# Reshaping a nanobody against a Yersinia cytochrome

The starting design is a nanobody that lies across a helical face of probable soluble cytochrome b562 2 from Yersinia pestis. Every structure and binding outcome here is computed by a structure prediction model, and none comes from an experiment.

Target sequence: ASVADDMETIAEHYGKVLKADSTAVIKQDLQAMRVAAVDAQKGIPTKLKSKVEDSPEMKDFRHGMDVLIGEIDGALALADQGKLDEAKQAAQDFKDTRNTYHKKYR

Starting nanobody: EVQLVESGGGLVQPGGSLTLSCAASGFTFSTYTMAWYRQAPGKKRELVAFIFASGRAFYMDSVKGRFTISRDNAKNSVYLQMNSLRAEDTAVYYCAALGLPYGGPSWGQGTLVTVSS

Here is the predicted structure of the unmutated complex.
């Protein structure tokens, strides 16, 4: 999928994470976000099409996806322990990370 | 190259305390979520605590109230203060940066904590 498609997928599932009413549901949506972030990391954002693959901008984009994936993994670990409310609280912190990199490289 | 070096483990009596340290290099430490895991003999590695770049910390139920995770971005280091130690805390402790690419976190050698009379 394109980086743009993956970022839409992340945003869609993030909304569902914040509204989730069970650990099974929140885990499904967090996992979908993680898959999309990993896929996006392999692609080239539209804004960066003219850059070489190891450019500072491409490295920053991949770094941003790493940061987001790590935050998702933290929330997944909480959900795995049955901690729905804490997982949703941790997910609040993704908003800044996701918005930063989506705005920067959409 | 990502490197994570744990230290501070040792033998301690039940009810005692230890501080574990992890020195990190080869990545932009200050932006990553950092975590402590542990692996007891014959068991799978399990998450103990993690700390977001913001400093916000989360704990698994087995250690909540007894352990405190912290980070020092100037020293590229993450710490685990362990208080009120119990025999079931005996394990090799590893630090990790969550979200590092392809197939999971990079693991160091760990640092052994033994809680025994």
């Amino acid at each position: 999928a394109s980086v743009a498609d993956d970022m839409e997928t992340i945003a869609e599932h993030y909304g569902k994470v914040l509204k989730a009413d069970s650990t099974a549901v929140i885990k499904q949506d967090l996992q979908a976000m993680r898959v999309a972030a990993v896929d996006a990391q392999k692609g080239i954002p539209t804004k960066l099409k003219s850059k070489v693959e190891d450019s500072p901008e491409m490295k920053d984009f991949r770094h941003g996806m790493d940061v987001l994936i790590g935050e998702i993994d933290g929330a997944l670990a909480l959900a795995d322990q049955g901690k729905l409310d804490e997982a949703k609280q941790a997910a609040q912190d993704f908003k800044d990370t996701r918005n930063t990199y989506h705005k920067k490289y959409r | 190259e990502v490197q994570l070096v744990e230290s501070g483990g040792g033998l301690v009596q039940p009810g005692g305390s230890l501080t574990l340290s992890c020195a990190a290099s080869g990545f932009t430490f200050s932006t990553y979520t950092m975590a402590w895991y542990r692996q007891a003999p014959g068991k799978k590695r399990e998450l103990v605590a993690f700390i977001f770049a913001s400093g916000r910390a989360f704990y698994m139920d087995s250690v909540k109230g007894r352990f405190t995770i912290s980070r020092d971005n100037a020293k590229n280091s993450v710490y685990l203060q362990m208080n009120s130690l119990r025999a079931e805390d005996t394990a090799v402790y590893y630090c990790a940066a969550l979200g590092l690419p392809y197939g999971g976190p990079s693991w160091g050698q760990g640092t052994l904590v033994t809680v025994s009379s």

The binder's first recognition loop, CDR1, meets target His63 and Asp66. CDR2 lays phenylalanines over target Gly74, Leu78 and Ala90, while its Arg56 forms a salt bridge with target Asp93. CDR3 rests Leu98 on target Gly70.

Numbering runs sequentially along each chain, without an antibody scheme. All mutations are in the binder, and each variant is built from and compared with the best design so far, called the reference.

## Variant 1

Binder Tyr32 hydrogen-bonds to target His63 and Asp66, and binder Leu98 touches target Gly70. What follows from changing tyrosine 32 to histidine and leucine 98 to methionine?

Prediction: Affinity is about the same, so the reference stays. His32 rests on target Asp66 without either hydrogen bond, and Met98 reaches target Asp73. A new bond from binder Thr33 to the target backbone may offset the losses.

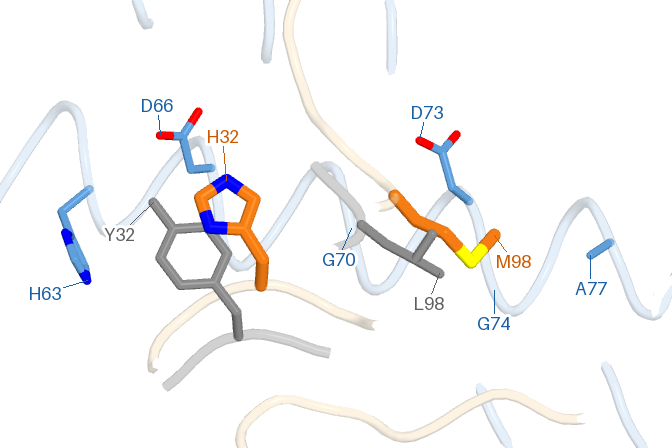
Leucine 98 to methionine and tyrosine 32 to histidine near target His63, Asp66 and Asp73, with old side chains gray, new ones orange and target residues blue. Throughout, dashed lines are the polar contacts of just the one model drawn; the text follows the consensus of the predictions, so the two can differ.

## Variant 2

Binder Thr33 grazes target Gly70 and Glu71, Tyr59 bonds through its backbone to target Lys83, and Pro101 skims target Asp66. How do threonine 33 to tyrosine, tyrosine 59 to tryptophan and proline 101 to asparagine fare?

Prediction: Affinity decreases sharply. Tyr33 hydrogen-bonds to target Asp93, which loses its salt bridge with binder Arg56, and the backbone bond at position 59 disappears. The bulky tyrosine may disturb CDR2, though its effect is not isolated.

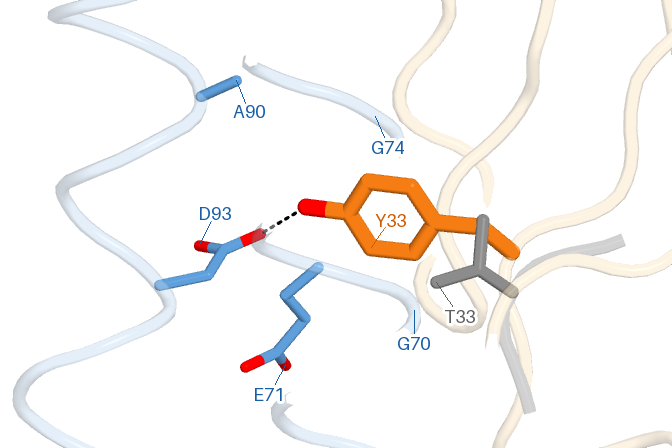
Threonine 33 to tyrosine beside target Glu71, Gly74 and Asp93.

## Variant 3

Binder Thr33 lies near target Gly70, Phe50 covers target Gly74 and Leu78, and Arg56 pairs with target Asp93. What about threonine 33 to serine, phenylalanine 50 to leucine and arginine 56 to asparagine?

Prediction: Affinity holds steady. In a shifted pose, Leu50 covers the same patch, Ser33 bonds to the backbone of target Gly70, and Asn56 bonds to target Asp93. The smaller side chains seem to fill similar roles.

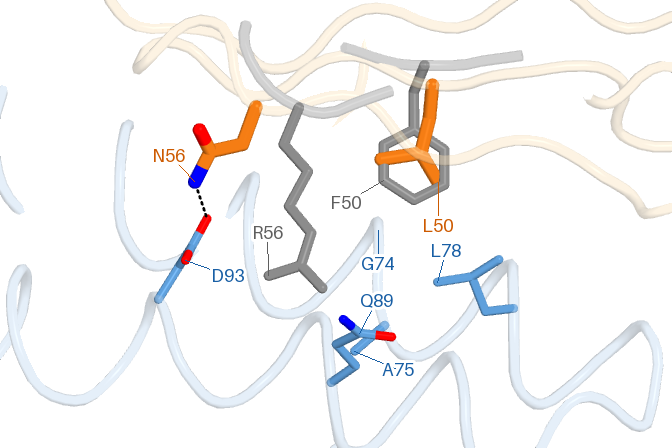
Phenylalanine 50 to leucine and arginine 56 to asparagine near target Gly74, Leu78 and Asp93.

## Variant 4

Binder Tyr32 bonds to target His63 and Asp66, and binder Pro101 brushes that same aspartate. What comes of tyrosine 32 to histidine with proline 101 to asparagine?

Prediction: Affinity is essentially unchanged. His32 stays against target Asp66, and Asn101 only just reaches target Arg34. The tyrosine's hydrogen bonds appear dispensable.

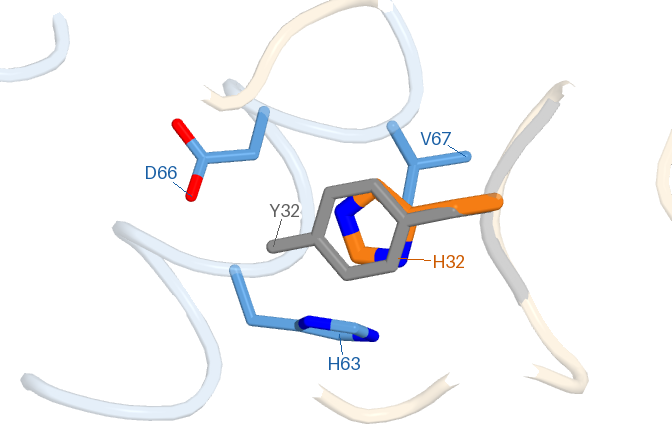
Tyrosine 32 to histidine beside target His63, Asp66 and Val67.

## Variant 5

Binder Thr31 hydrogen-bonds to target His63, while Phe52 lies against target Glu71, Ala90 and Asp93. What do threonine 31 to isoleucine and phenylalanine 52 to tryptophan do?

Prediction: There is little change in affinity. The pose shifts, placing Ile31 on target Asp66 and Trp52 on target Glu71 and Ala90. Binder Thr33 and Leu47 gain contacts as Tyr32 loses some, plausibly an even trade.

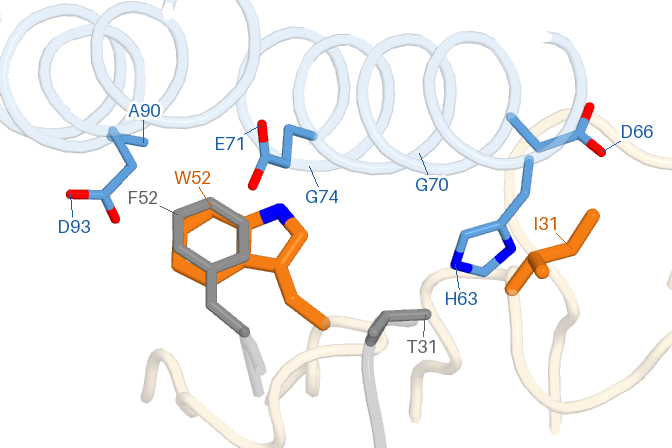
Phenylalanine 52 to tryptophan and threonine 31 to isoleucine near target Asp66, Glu71 and Ala90.

## Variant 6

Binder Thr28 leans on target His63, and Leu100 hardly reaches target Asp66. Do threonine 28 to isoleucine and leucine 100 to glycine matter?

Prediction: Affinity stays level. Both replacements keep much the same contacts, suggesting that neither original side chain contributes anything special in this pose.

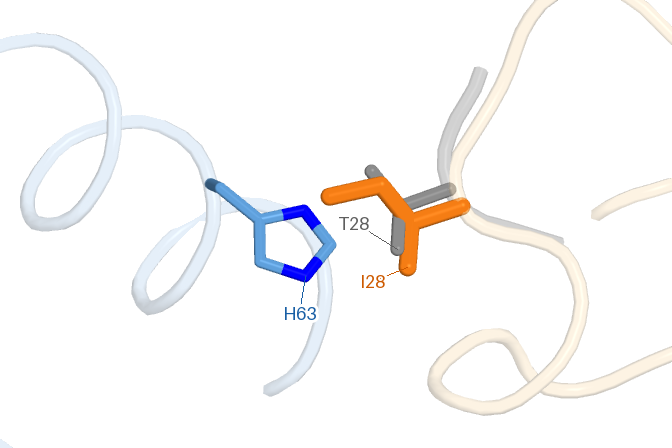
Threonine 28 to isoleucine beside target His63.

## Variant 7

Binder Phe58 covers target Leu78 and Ala90, and Leu98 sits on target Gly70. What happens with phenylalanine 58 to methionine and leucine 98 to glutamate?

Prediction: A large decrease in affinity follows. The pose is too uncertain for contacts to explain it. One possibility is that glutamate is repelled by this acidic face.

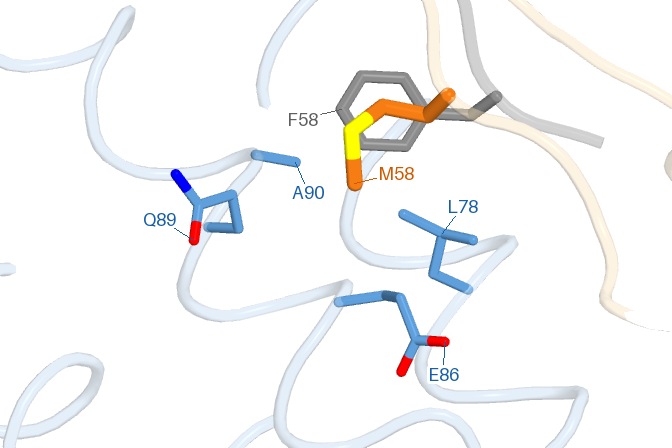
Phenylalanine 58 to methionine with target Leu78, Glu86 and Ala90.

## Variant 8

Binder Tyr32 bonds to target His63 and Asp66, Phe50 covers target Gly74 and Leu78, and Leu98 meets target Gly70. How do tyrosine 32 to glutamate, phenylalanine 50 to serine and leucine 98 to glutamine fare?

Prediction: Affinity decreases steeply, and the binder cannot be placed reliably. Losing hydrophobic surface and adding an acid near target Asp66 are both plausible causes.

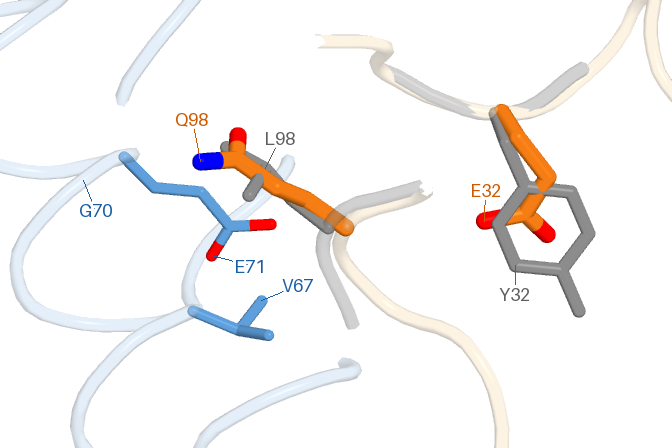
Leucine 98 to glutamine and tyrosine 32 to glutamate near target Val67, Gly70 and Glu71, with the old binder overlaid on the new pose.

## Variant 9

Binder Thr31 bonds to target His63, and Phe52 touches target Glu71, Ala90 and Asp93. What comes of threonine 31 to valine and phenylalanine 52 to asparagine?

Prediction: Affinity increases, and this variant becomes the reference. The pose shifts, with Val31 against target His63, Asp66 and Val67, and Asn52 hydrogen-bonded to target Asp93. Binder Thr33 gains a bond to the backbone of target Gly70, and Leu47 meets target Ala77. Valine has a methyl in place of threonine's hydroxyl, which may suit target Val67, but the two mutations share the result.

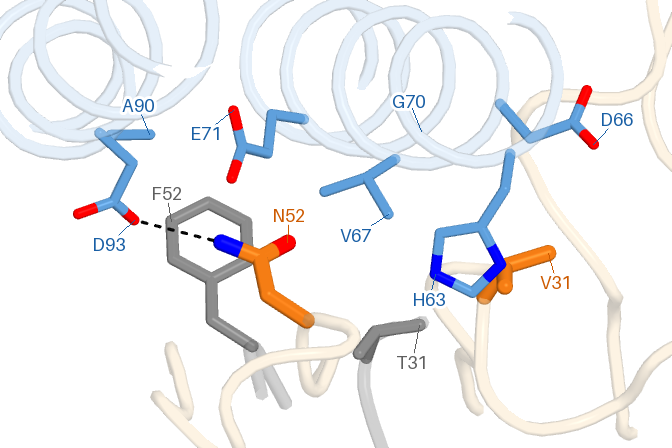
Phenylalanine 52 to asparagine and threonine 31 to valine near target His63, Val67 and Asp93.

## Variant 10

Binder Val31 now touches target His63, Asp66 and Val67, Tyr32 bonds to target Asp66, and Asn52 to target Asp93. What about valine 31 to threonine, tyrosine 32 to histidine and asparagine 52 to phenylalanine?

Prediction: Affinity decreases. Thr31 and Phe52 return to their original partners, and His32 moves onto target Val67. Binder Thr33 and Leu47 lose their recent gains, so the nanobody may have slipped into a less favorable position.

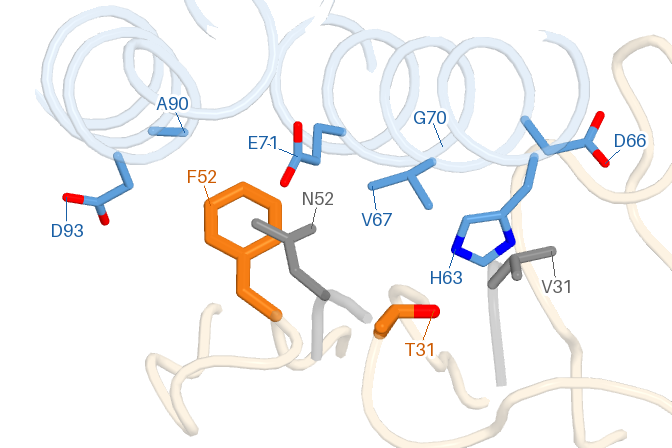
Asparagine 52 to phenylalanine and valine 31 to threonine near target His63, Glu71 and Asp93.

## Variant 11

Binder Leu100 and Pro101 bond through their backbones to target Arg34, which binder Gly103 grazes, and the proline also touches target Val38. What follows from leucine 100 to phenylalanine, proline 101 to lysine and glycine 103 to proline?

Prediction: Affinity increases, and all three mutations are carried forward. The new residues make little contact, but binder Tyr102 now settles against target Gln31, Arg34 and Leu76. Proline restricts the backbone, so moving it may reshape CDR3, though no single mutation can be credited.

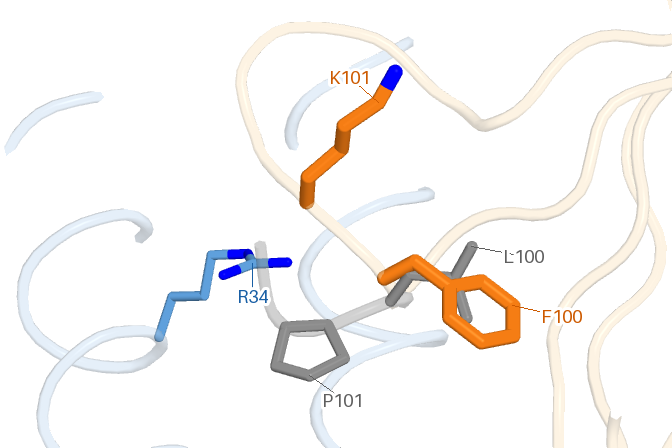
Proline 101 to lysine and leucine 100 to phenylalanine near target Arg34, with the old binder overlaid on the new pose.

## Variant 12

Binder Tyr32 touches and hydrogen-bonds to target Asp66. What does tyrosine 32 to histidine do alone?

Prediction: A slight increase in affinity makes this the reference. His32 stays against target Asp66 without the hydrogen bond. The contacts do not explain the small gain.

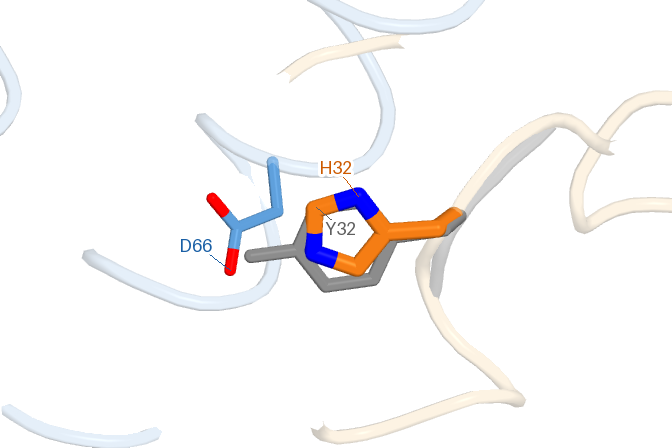
Tyrosine 32 to histidine beside target Asp66.

## Variant 13

Binder Asn52 touches target Glu71 and bonds to target Asp93. Binder Tyr102 bonds to target Gln31 and Asp80 while resting on target Arg34 and Leu76. How do asparagine 52 to phenylalanine and tyrosine 102 to glutamate fare?

Prediction: Affinity hardly moves. Phe52 lies against target Glu71 and Asp93, while the backbones of binder Glu102 and Phe100 bond to target Arg34. Those bonds may compensate for the missing tyrosine.

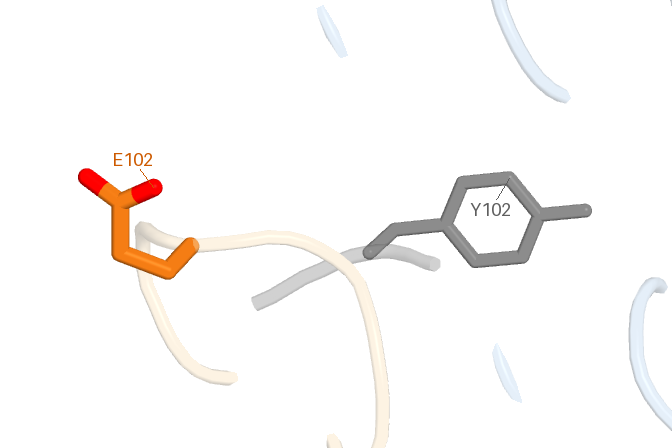
Tyrosine 102 to glutamate, with the old binder overlaid on the new pose and no target residue close enough to draw.

## Variant 14

Binder Leu98 now rests on target Asp73. What is the effect of leucine 98 to arginine?

Prediction: Affinity remains similar. Arg98 forms a salt bridge with target Asp73, while binder Tyr102 loses its bond to target Asp80. That loss, or the cost of stripping water from the charges, may cancel the benefit.

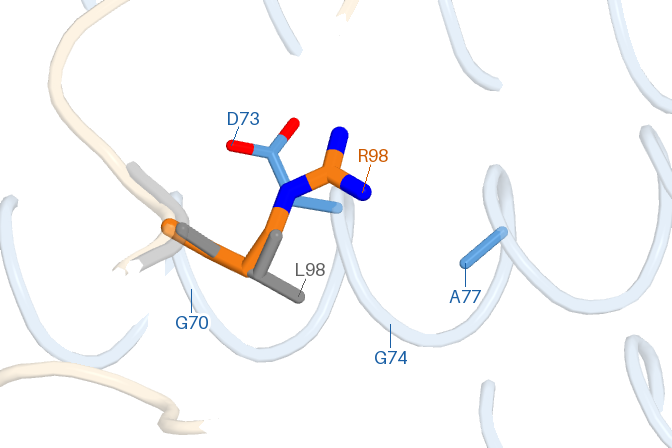
Leucine 98 to arginine near target Gly70, Asp73 and Ala77.

## Variant 15

Binder Asn52 touches target Glu71 and bonds to target Asp93. What does asparagine 52 to phenylalanine do alone?

Prediction: No clear change in affinity results. The ring touches both acids without the hydrogen bond. This tolerance hints that binder Val31 mattered more in variants 9 and 10, although the reference has since changed.

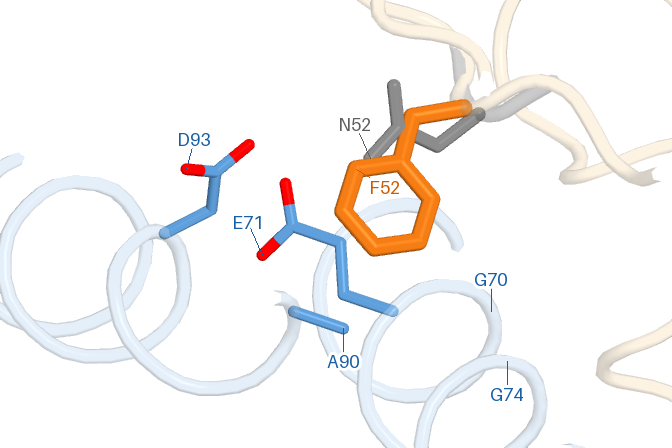
Asparagine 52 to phenylalanine near target Glu71, Ala90 and Asp93.

## Variant 16

Binder Ala53 touches target Val67, and Phe58 covers target Ala90. What comes of alanine 53 to tryptophan and phenylalanine 58 to lysine?

Prediction: Affinity decreases, even though Trp53 bonds to target Glu71 and Lys58 forms a salt bridge with target Asp93. Binder Asn52 switches its hydrogen bond from that aspartate to target Glu71. Crowding at position 53 or losing the ring at 58 may outweigh the additions.

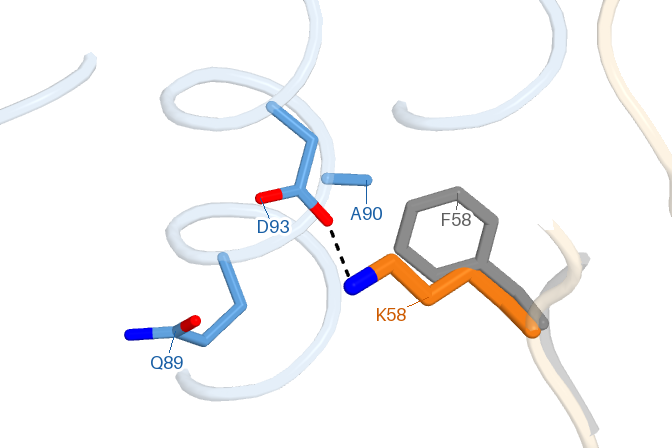
Phenylalanine 58 to lysine near target Gln89, Ala90 and Asp93.

## Variant 17

Binder Arg56 pairs with target Asp93, and Phe58 lies on target Ala90. What about arginine 56 to histidine and phenylalanine 58 to histidine?

Prediction: Affinity is roughly maintained. Both histidines hydrogen-bond to target Asp93, and His58 keeps a ring on target Ala90. These contacts seem adequate substitutes for the old ones.

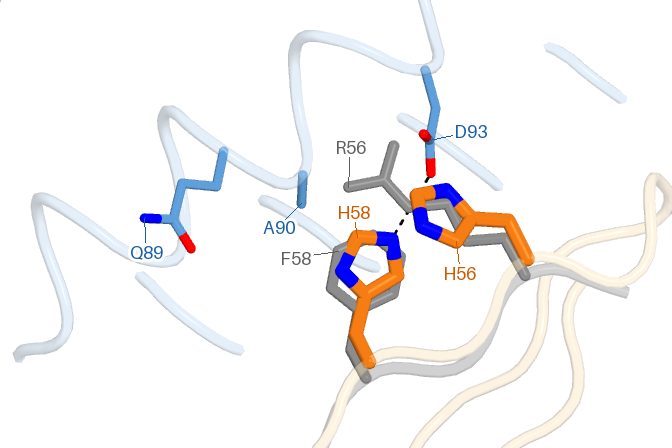
Phenylalanine 58 to histidine and arginine 56 to histidine near target Gln89, Ala90 and Asp93.

## Variant 18

Binder His32 touches target Asp66, Asn52 bonds to target Asp93, and the backbone of Gly99 bonds to target Asp73. What follows from histidine 32 to tyrosine, asparagine 52 to histidine and glycine 99 to asparagine?

Prediction: Affinity decreases greatly. Tyr32 has no stable contact, His52 retains only target Glu71, and Asn99 bonds to target Arg34 instead. Binder Val31 and Ala53 both leave target Val67. Since positions 32 and 52 tolerate other changes, losing glycine's flexibility is a reasonable but unproven explanation.

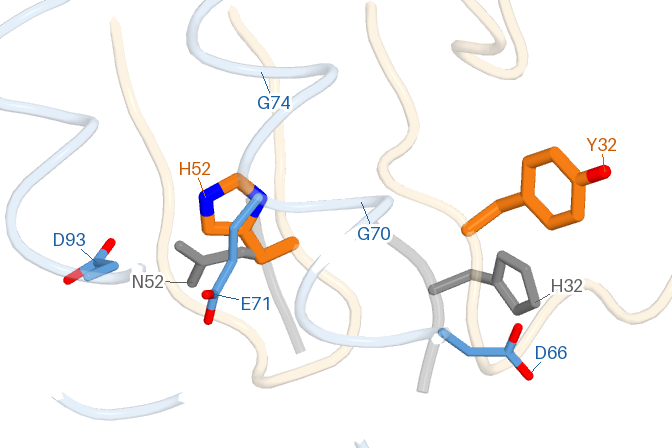
Asparagine 52 to histidine and histidine 32 to tyrosine near target Asp66, Glu71 and Asp93.

## The final design

The best design is variant 12, with a large increase in predicted affinity over the start and a confidently modelled interface. It carries Val31 and Asn52 from variant 9, Phe100, Lys101 and Pro103 from variant 11, and His32.

Final nanobody: EVQLVESGGGLVQPGGSLTLSCAASGFTFSVHTMAWYRQAPGKKRELVAFINASGRAFYMDSVKGRFTISRDNAKNSVYLQMNSLRAEDTAVYYCAALGFKYPGPSWGQGTLVTVSS

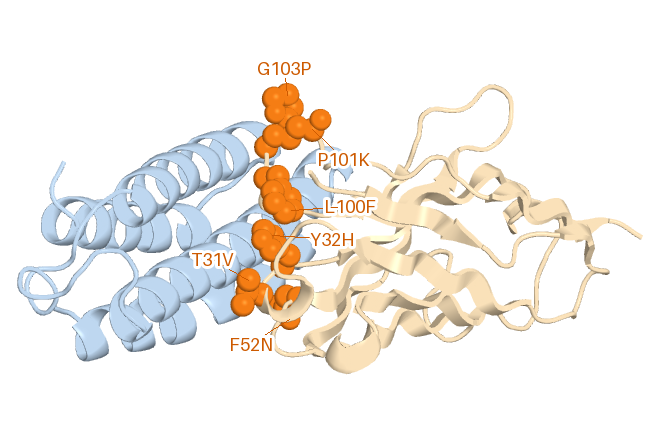
The final complex, with the target pale blue, the binder pale orange and side chains that differ from the start as orange spheres.

## What this target wants

The predictions favor nonpolar contact along the target's helices, bordered by polar partners for its acids. In CDR1, that means a compact hydrophobic Val31 by target Val67, a slight preference for His32 by target Asp66, and a small hydroxyl side chain at 33 for the backbone of target Gly70. Binder Leu47 and Phe50 cover the patch around target Gly74, Ala77 and Leu78, with leucine also tolerated at 50.

In CDR2, the favored designs keep a ring at 58 over target Ala90 and a hydrogen-bond donor at 56 for target Asp93, while 52 accepts asparagine or phenylalanine. In CDR3, loop shape appears important: the backbones of Gly99 and Lys101 bond to target Asp73 and Arg34, respectively. Binder Tyr102 reaches target Gln31 and Asp80, but seems replaceable.

The predictions disfavor combinations containing bulky rings at binder positions 33 or 53, serine at 50, methionine or lysine at 58, glutamate at 32, glutamate or glutamine at 98, or asparagine at 99, though none of these is tested alone. An extra salt bridge to this acidic face is not in itself enough to increase predicted affinity.